A binder for this site faced a problem of mixed chemistry. The surface, made of helices and a loop, sets nonpolar side chains among polar and charged ones, and covering the first kind risks stripping water from the second. The target was a noncanonical pyrimidine nucleotidase of the YjjG family, from Flavobacteriales. All structures and outcomes here were computed, and none was measured.

Target sequence: MKLNGIKHIFWDLDHTLWDFDSNSRDVLKDLFVSFELKDKLNSNADVFIAAYKRINEQCWALYRTGQMEKEELRSVRFSLTFQELGFEDKSLANQLGMAYIEECPKRTKLMPGAIEVLNYLEKKYHQHIITNGFKEVQGTKQKCSGLADYFNVVVCSEEVGKKKPHPSVFEYALEKSGAKPKESVMIGDNLEVDAIGAQNIGITGIWYNPEGEKCSHRVKEIRNLLDLMSIL

Starting binder, an 80-residue miniprotein: DFLKFLKKVKDGSFFSLFKKAISKSKKSDEKKKKKSKRLLLIYLFFKFKKVNPDEIIELVDYLFDNGVGSFDSYIERKKQ

Predicted structure:
Amino acid sequence: MKLNGIKHIFWDLDHTLWDFDSNSRDVLKDLFVSFELKDKLNSNADVFIAAYKRINEQCWALYRTGQMEKEELRSVRFSLTFQELGFEDKSLANQLGMAYIEECPKRTKLMPGAIEVLNYLEKKYHQHIITNGFKEVQGTKQKCSGLADYFNVVVCSEEVGKKKPHPSVFEYALEKSGAKPKESVMIGDNLEVDAIGAQNIGITGIWYNPEGEKCSHRVKEIRNLLDLMSIL
Amino acid sequence: DFLKFLKKVKDGSFFSLFKKAISKSKKSDEKKKKKSKRLLLIYLFFKFKKVNPDEIIELVDYLFDNGVGSFDSYIERKKQ
């Protein structure tokens, strides 16, 4: 059954439209080679990337909750990854962090069905971005991956001084877009941060759960972006 | 499983680490409290790699705000 009265769609970017996992993995493989990490770490790219992915999720949780600052996050996640693998070099971690931030936003992989669903929805709805991601990379990321022309308003949490799921971020997005909460949906891969966060201020939350994570919740759930064509 | 994590914290030496960190933070300014909390969080992330980091952060925030004596109250809330 289709949602009634919707005019505005707010999208999370990373892990929802932009395939962060695939793009990040590709960059990390390239950097592993170019920084000669095989010999330095006495390890392989798969072990390095697996450790990095886990530690990066932890660092982003610290950043999201105000426990870590952006500049610190950029290199700390790499130094912590090194430490887990029995290696220490803060200068190299810093250089790797700078290279990663430069290269990763240039990657172009999108989540399955992203372009198709964006094309379908733009015929009827105004579409926008709300991201906790770094402000300085949003233009490159969206342009290189072909997403830029779909979105009227792009809100980075840094502009607000608060991060999703803080109500201020969603309220700022509504104000900038001229949208009303009851006429809006928020679609994202993080149940608590995106979907529930938006519902706490009256925006309909839709949880994008492609991995089929089991969790008790009261928001609409989709496994595939194309499922939105049945809902919207 | 987060409930298994809570049991290990309650029954093990980790509970004393919470008590020490929280006690030290109450004697410190806000910058030192924030650093102490972060060091504890990074340590717990390292020790409990399979636990969702948001759940670890939630527990630590709750205990820093409400004191170590609130741990049983926190467990009861999570069972709901």
């Amino acid at each position: 059954m289709k949602l009634n009265g919707i005019k505005h769609i707010f999208w999370d970017l990373d892990h929802t439209l932009w395939d962060f996992d695939s793009n990040s993995r590709d960059v990390l493989k390239d950097l592993f080679v170019s920084f000669e990490l095989k010999d330095k770490l006495n390890s392989n790219a798969d072990v390095f990337i697996a450790a990095y992915k886990r530690i990066n999720e932890q660092c982003w949780a610290l950043y999201r909750t105000g426990q870590m600052e952006k500049e610190e996050l950029r290199s700390v996640r790499f130094s912590l990854t090194f430490q887990e693998l029995g290696f220490e070099d803060k200068s190299l971690a810093n250089q790797l962090g700078m290279a990663y931030i430069e290269e990763c936003p240039k990657r172009t992989k999108l989540m399955p069905g992203a372009i198709e669903v964006l094309n379908y929805l733009e015929k009827k709805y105004h579409q926008h971005i709300i991201t906790n991601g770094f402000k300085e990379v949003q233009g490159t990321k969206q342009k290189c991956s072909g997403l830029a022309d779909y979105f009227n308003v792009v809100v980075c949490s840094e502009e607000v001084g608060k991060k999703k799921p803080h109500p201020s971020v969603f309220e700022y997005a509504l104000e900038k877009s001229g949208a009303k909460p009851k006429e809006s949906v928020m679609i994202g891969d993080n149940l608590e941060v995106d979907a529930i966060g938006a519902q706490n201020i009256g925006i309909t939350g839709i949880w994008y759960n492609p991995e089929g994570e089991k969790c008790s919740h009261r928001v609409k759930e989709i496994r595939n972006l194309l499922d939105l064509m049945s809902i919207l | 499983d987060f409930l298994k994590f809570l049991k290990k914290v309650k029954d093990g030496s980790f509970f004393s680490l919470f008590k020490k960190a929280i006690s030290k933070s109450k004697k410190s300014d806000e910058k030192k409290k924030k650093k102490s909390k972060r060091l504890l969080l990074i340590y717990l992330f390292f020790k409990f790699k399979k636990v969702n980091p948001d759940e670890i952060i939630e527990l630590v925030d709750y205990l820093f705000d409400n004191g170590v004596g609130s741990f049983d109250s926190y467990i009861e809330r999570k069972k709901q």

The starting binder met the target through its third and fourth helices and the loop between them. Each candidate was made by changing the reference, the best binder so far, and was compared with it.

## Candidate 1: R38→K and F45→L

Together, these changes in the third helix were predicted to diminish binding. R38 had formed a salt bridge with target E72, and F45 had rested against target Q58 and L62. Lysine kept the charge and leucine the nonpolar character, yet the model could not place the candidate reliably. Either change could have been responsible, and neither was kept.

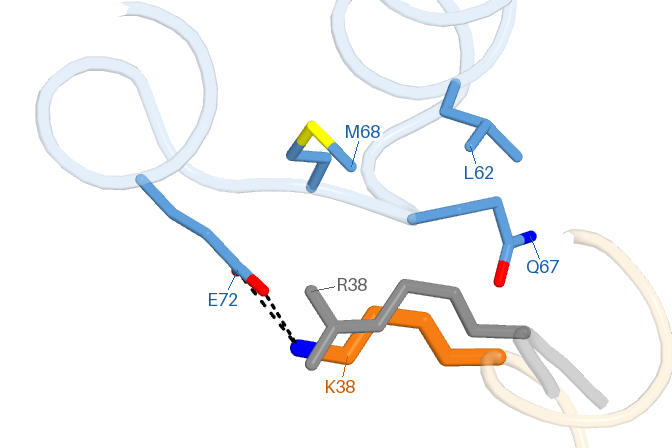
R38→K is shown with the old side chain in gray, the new one in orange, and target L62, Q67, M68 and E72 in blue. These views use one predicted model apiece and draw its polar contacts as dashes; only those that persist from model to model count as bonds in the text.

## Candidate 2: K34→N and L41→Y

Predicted binding was much weaker with this pair. Binder K34 had hydrogen-bonded to the backbone of target G66, lain along Q67 and paired with E69, while binder L41 had covered target L62 and Q67. No dependable binding geometry remained. Asparagine's lack of reach and charge, or tyrosine's bulk, may explain the loss.

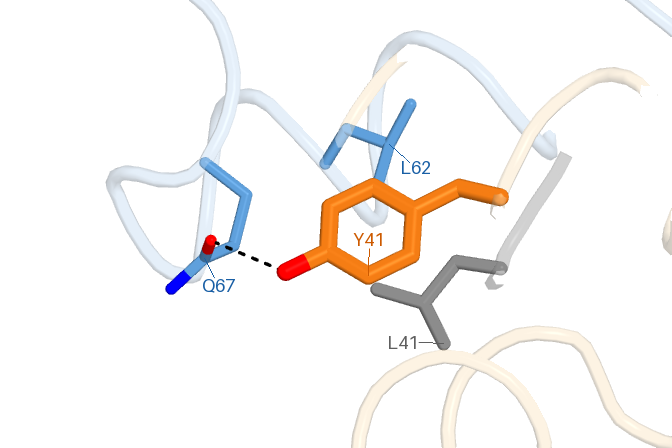
L41→Y appears beside target L62 and Q67.

## Candidate 3: E55→L

This change in the fourth helix was predicted to be neutral. Neither side chain made lasting contact with the target, so the starting design remained the reference.

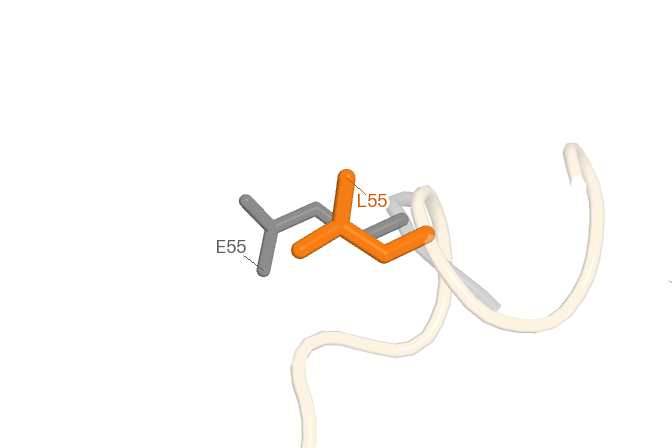
E55→L is shown with no target residue close enough to draw.

## Candidate 4: R38→N

Computed binding went down sharply with asparagine at position 38. This short, neutral side chain could not reproduce arginine's salt bridge to target E72, and the binder's placement became uncertain. Being polar, it probably offered little nonpolar contact in exchange.

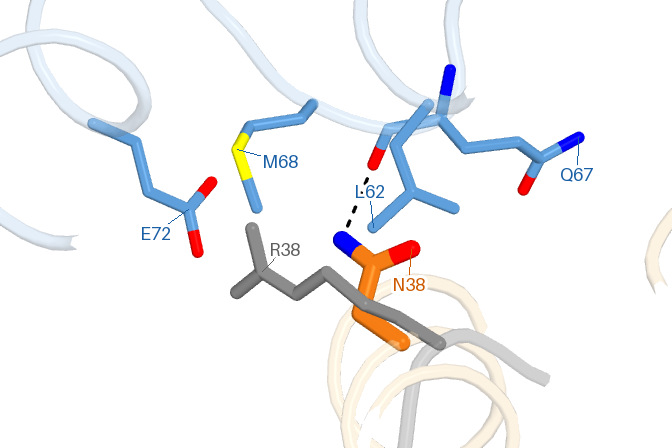
R38→N appears with target L62, Q67, M68 and E72.

## Candidate 5: L39→E

L39→E was predicted to boost binding, and the candidate became the reference. Position 39 in the third helix had no persistent target contact before or after, so contacts did not explain the gain. A glutamate may simply have suited this lysine-rich helix.

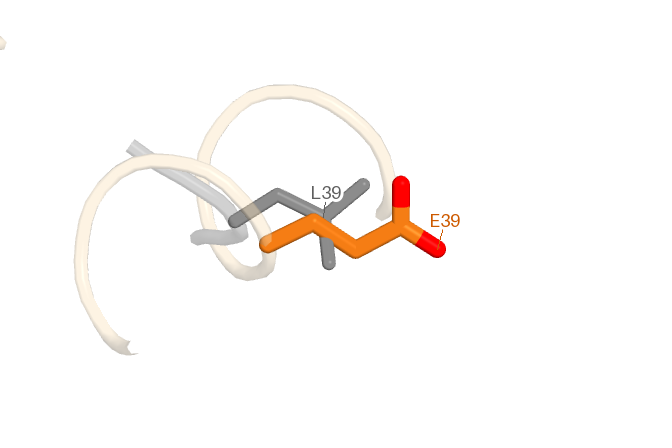
L39→E is shown with no target residue within drawing range.

## Candidate 6: K49→E

Reversing this loop residue's charge made the binder far less likely to bind, by the model. In the reference, K49 had lain against target R54. Glutamate might have seemed a natural partner for arginine, but no reliable complex emerged. Target E84 was also nearby and may have repelled it.

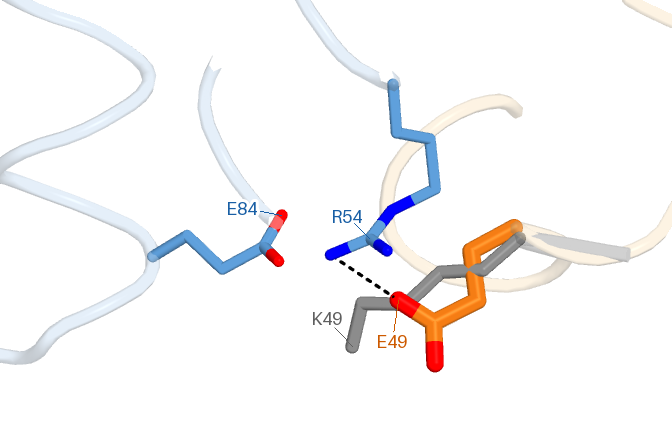
K49→E appears with target R54 and E84.

## Candidate 7: K49→M

Methionine at position 49 was predicted to be strongly deleterious. It offered a long, flexible chain to lay against target R54, yet the model could not settle on an arrangement. Both replacements had removed the positive charge, suggesting that it mattered, perhaps through target E84, K49's salt-bridge partner in the starting design.

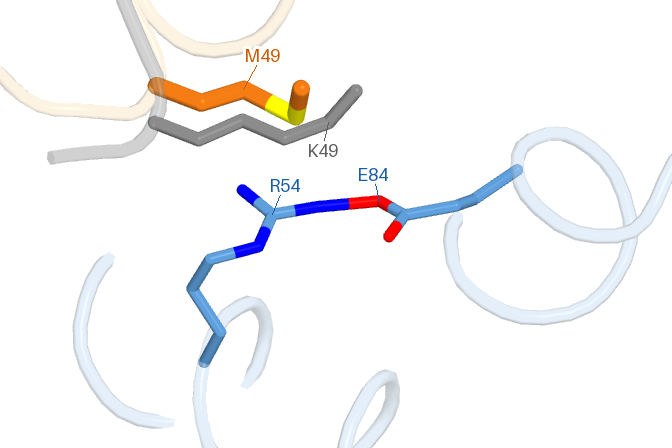
K49→M is shown near target R54 and E84.

## Candidate 8: L41→M

Computed binding went up with L41→M, which was carried forward. Methionine covered target L62 and Q67 as leucine had, and binder I42 now reached L62 too. The unbranched side chain may have let the third helix settle more closely over this patch.

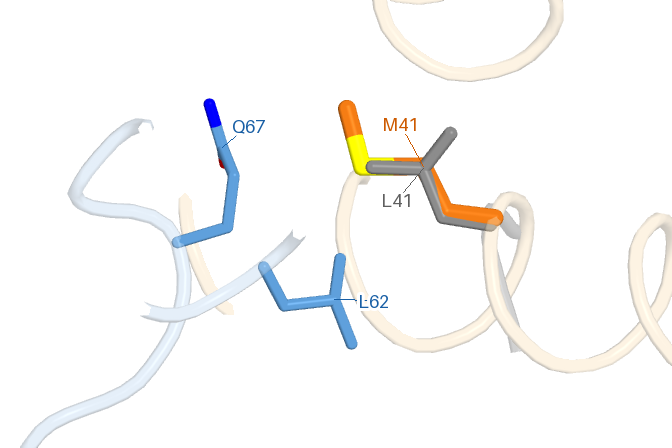
L41→M appears against target L62 and Q67.

## Candidate 9: D54→Y and S73→K

The pair was predicted to be beneficial, and both changes entered the reference. Binder D54, in the fourth helix, had formed a salt bridge with target R64. Tyrosine hydrogen-bonded to that arginine instead and also lay against target A61 and T65. Position 73, in the fifth helix, stayed clear of the target, making tyrosine the likelier contributor, though the two were not tested apart.

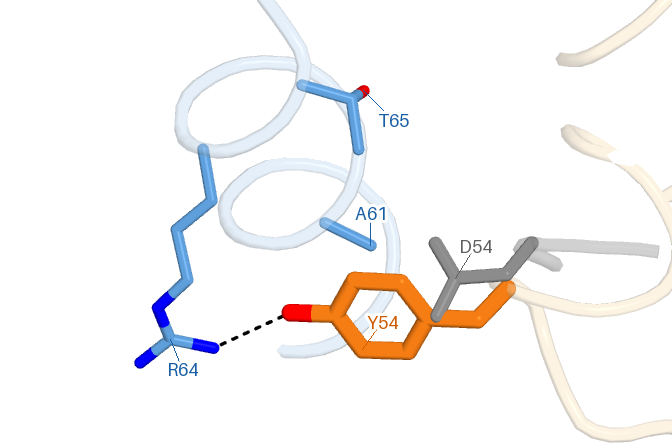
D54→Y is shown with target A61, R64 and T65.

## Candidate 10: K34→E, R38→H, K49→F and Y54→F

With these changes, predicted binding was far weaker. Binder K34, R38 and K49 had paired with target E69, E72 and E84, respectively, and binder Y54 had hydrogen-bonded to target R64. The replacements were poorly equipped for those roles, and the model found no trustworthy placement. The loss could not be assigned to any one of them.

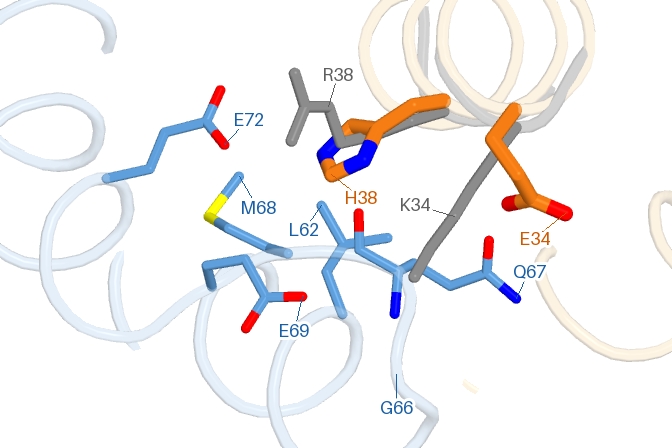
R38→H and K34→E are laid onto the earlier design's pose, near target L62, G66, Q67, M68, E69 and E72.

## Candidate 11: I42→L

Computed binding held about level after this swap in the third helix. Isoleucine had touched target L62 and L80, whereas leucine reached only L62. Binder R38 also lost contact with target M68, and binder K49 its salt bridge to target E84, so that bridge was apparently not indispensable. The reference kept I42.

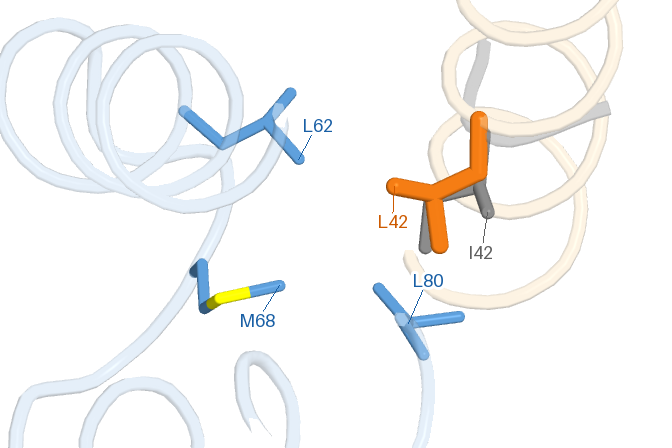
I42→L appears with target L62, M68 and L80.

## Candidate 12: K37→A, M41→F, P53→S and Y54→E

This combination was predicted to diminish binding greatly. Binder K37 had only grazed target Q67, but M41 had covered target L62 and Q67, P53 had met target Q58 and A61, and Y54 had engaged target A61, T65 and R64. The candidate had no clear docking position. Crowding at 41 and lost nonpolar surface at 53 and 54 were plausible causes, but none was isolated.

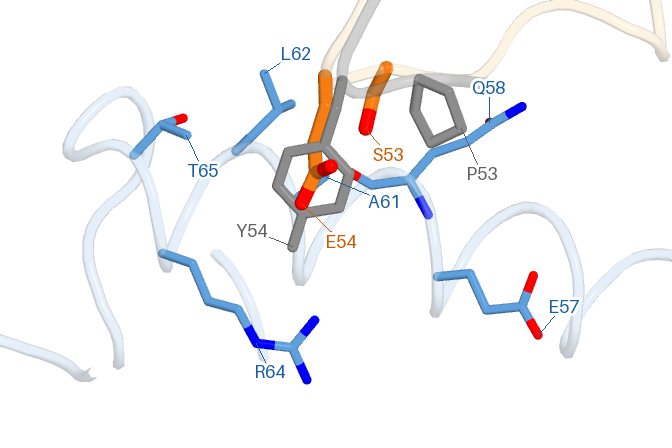
Y54→E and P53→S are laid onto the earlier design's pose, beside target E57, Q58, A61, L62, R64 and T65.

## Candidate 13: F2→T, S13→K, R38→L and F45→M

Predicted binding was stronger, and all four changes passed into the reference. Binder R38 had touched target L62 and M68 and paired with E72. Leucine gave up the salt bridge and sat against L62 and Q67. Binder M45 retained phenylalanine's contacts with target Q58 and L62 and added a backbone hydrogen bond with Q58, while binder I42 drew away from L62.

Positions 2 and 13, in the first two helices, made no regular contact with the target. No single change could be credited, but position 38 evidently did not need a charge in this setting. Nonpolar contact may have compensated in a way that asparagine could not.

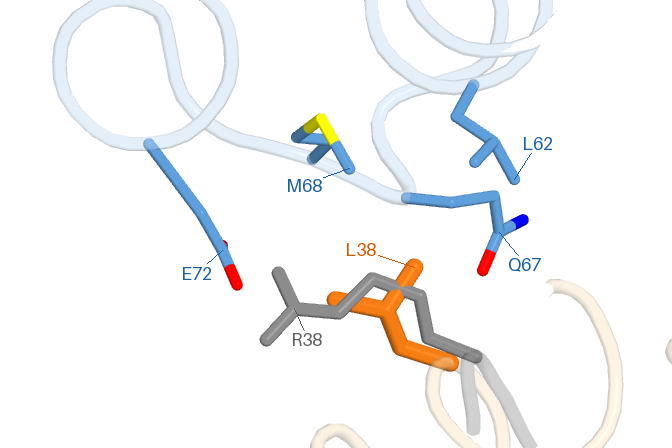
R38→L is shown among target L62, Q67, M68 and E72.

## Candidate 14: V9→A and K33→R

By the model, this candidate was about as likely to bind as the reference. Neither position, in the first and third helices respectively, engaged the target consistently before or after. The changes were not adopted.

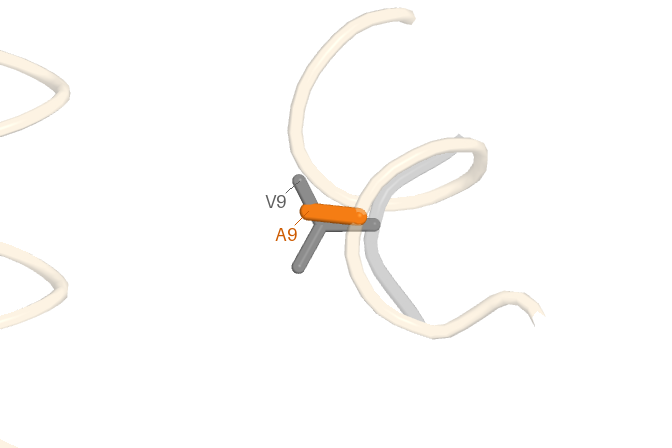
V9→A is shown with no target residue near enough to include.

## Candidate 15: Y54→F

Removing tyrosine's hydroxyl was predicted to be deleterious. Phenylalanine still lay against target A61 and T65, but the hydrogen bond to R64 disappeared. This isolated change suggested that the hydroxyl contributed beyond what the ring supplied, so tyrosine stayed.

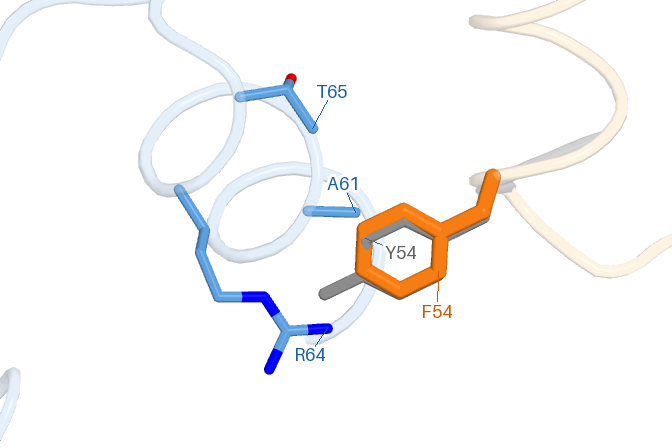
Y54→F appears with target A61, R64 and T65.

## Candidate 16: K37→E, L38→K, I42→F and D61→E

Computed binding went down steeply with this set. Binder K38 formed a salt bridge with target E72 in place of leucine's contacts with L62 and Q67. Binder F42 extended from target L80 to L62 and M68. Binder E37 still only brushed target Q67, and binder E61 preserved aspartate's hydrogen bond to it.

Elsewhere, binder K34 lost its salt bridge to target E69. That loss, or the removal of leucine, may have outweighed the new contacts, though the individual effects could not be separated.

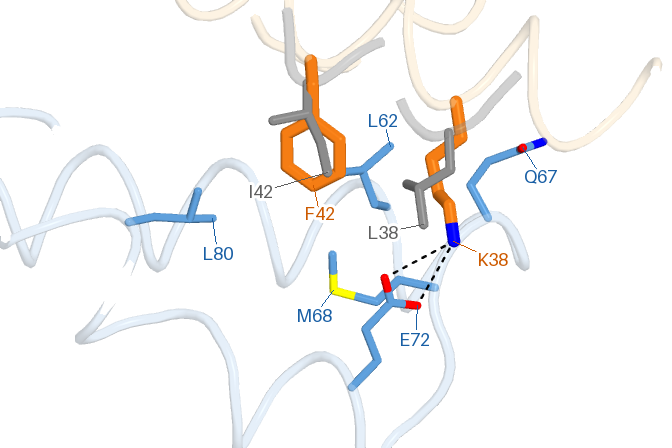
I42→F and L38→K are shown with target L62, Q67, M68, E72 and L80.

## Candidate 17: M41→E, M45→L, K49→S and I57→W

These changes left the binder much less likely to bind, according to the model. Binder M41, M45 and I57 had all converged on target L62, and binder K49 had touched target R54 and paired with E84. The complex could no longer be modelled with any certainty. A charge or a bulky ring beside L62 could have been disruptive, as could the loss of the lysine.

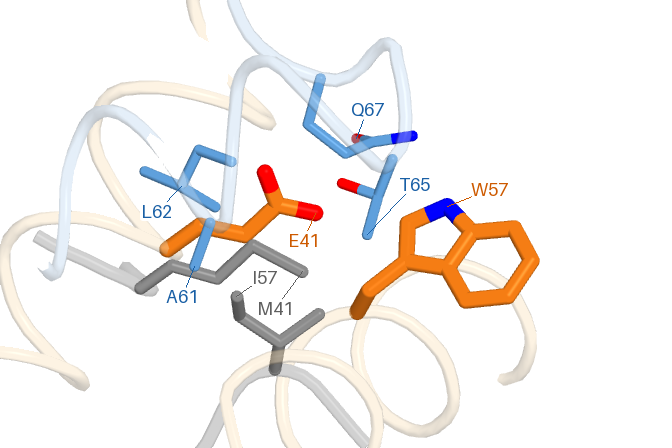
I57→W and M41→E appear beside target A61, L62, T65 and Q67.

## Candidate 18: K4→E

Predicted binding was essentially unchanged by this charge reversal in the first helix. Neither residue held a contact with the target, and the reference stood.

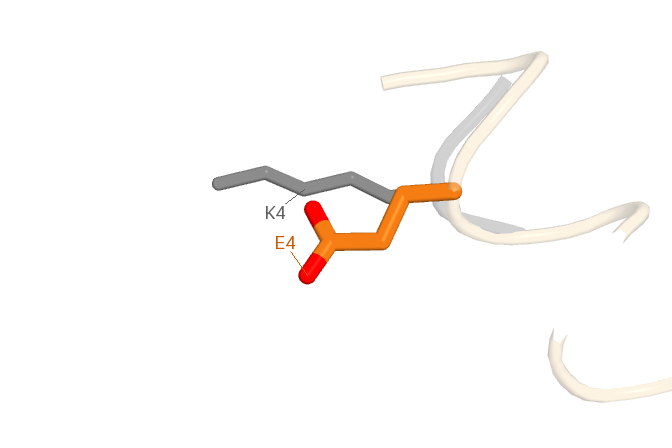
K4→E is shown with no target residue close enough to appear.

## What the predictions favored

Candidate 13 was the best design overall, with far stronger predicted binding than the start and a confidently modelled interface. It carried F2→T, S13→K, R38→L, L39→E, L41→M, F45→M, D54→Y and S73→K.

Final binder: DTLKFLKKVKDGKFFSLFKKAISKSKKSDEKKKKKSKLELMIYLMFKFKKVNPYEIIELVDYLFDNGVGSFDKYIERKKQ

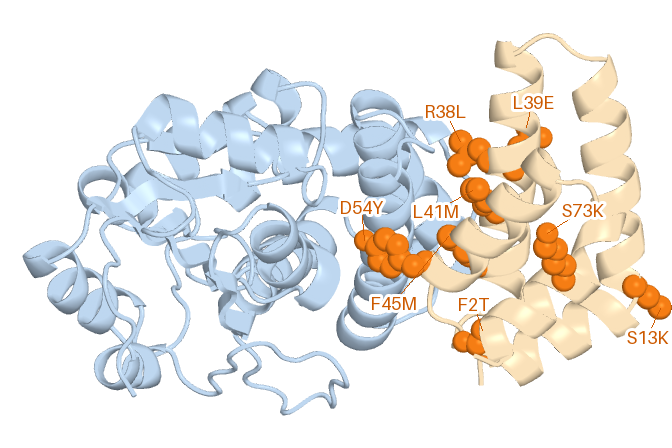
The whole final complex is shown with the target in pale blue, the binder in pale orange, and side chains that differ from the start as orange spheres.

The predictions favored nonpolar, aliphatic side chains around target L62, supplied by binder L38, M41, M45 and I57. Beside them, binder I42 met target L80, F46 met target E84, and P53 met target Q58 and A61. Methionine at 41 had support from a single change, whereas L38 and M45 were supported only as part of a group.

Around this core, the model favored tyrosine at binder position 54, with its ring against target A61 and T65 and a hydrogen bond to R64. It also favored lysine at 49, between target R54 and E84. Binder K34 and D61 supplied polar contacts to the target's G66–E69 loop, although neither was tested alone.

The clearest things to avoid were asparagine at binder position 38, glutamate or methionine at 49, and loss of the hydroxyl at 54. Aromatic or acidic residues at 41 and replacements of K34 also accompanied weaker predicted binding, but always alongside other changes.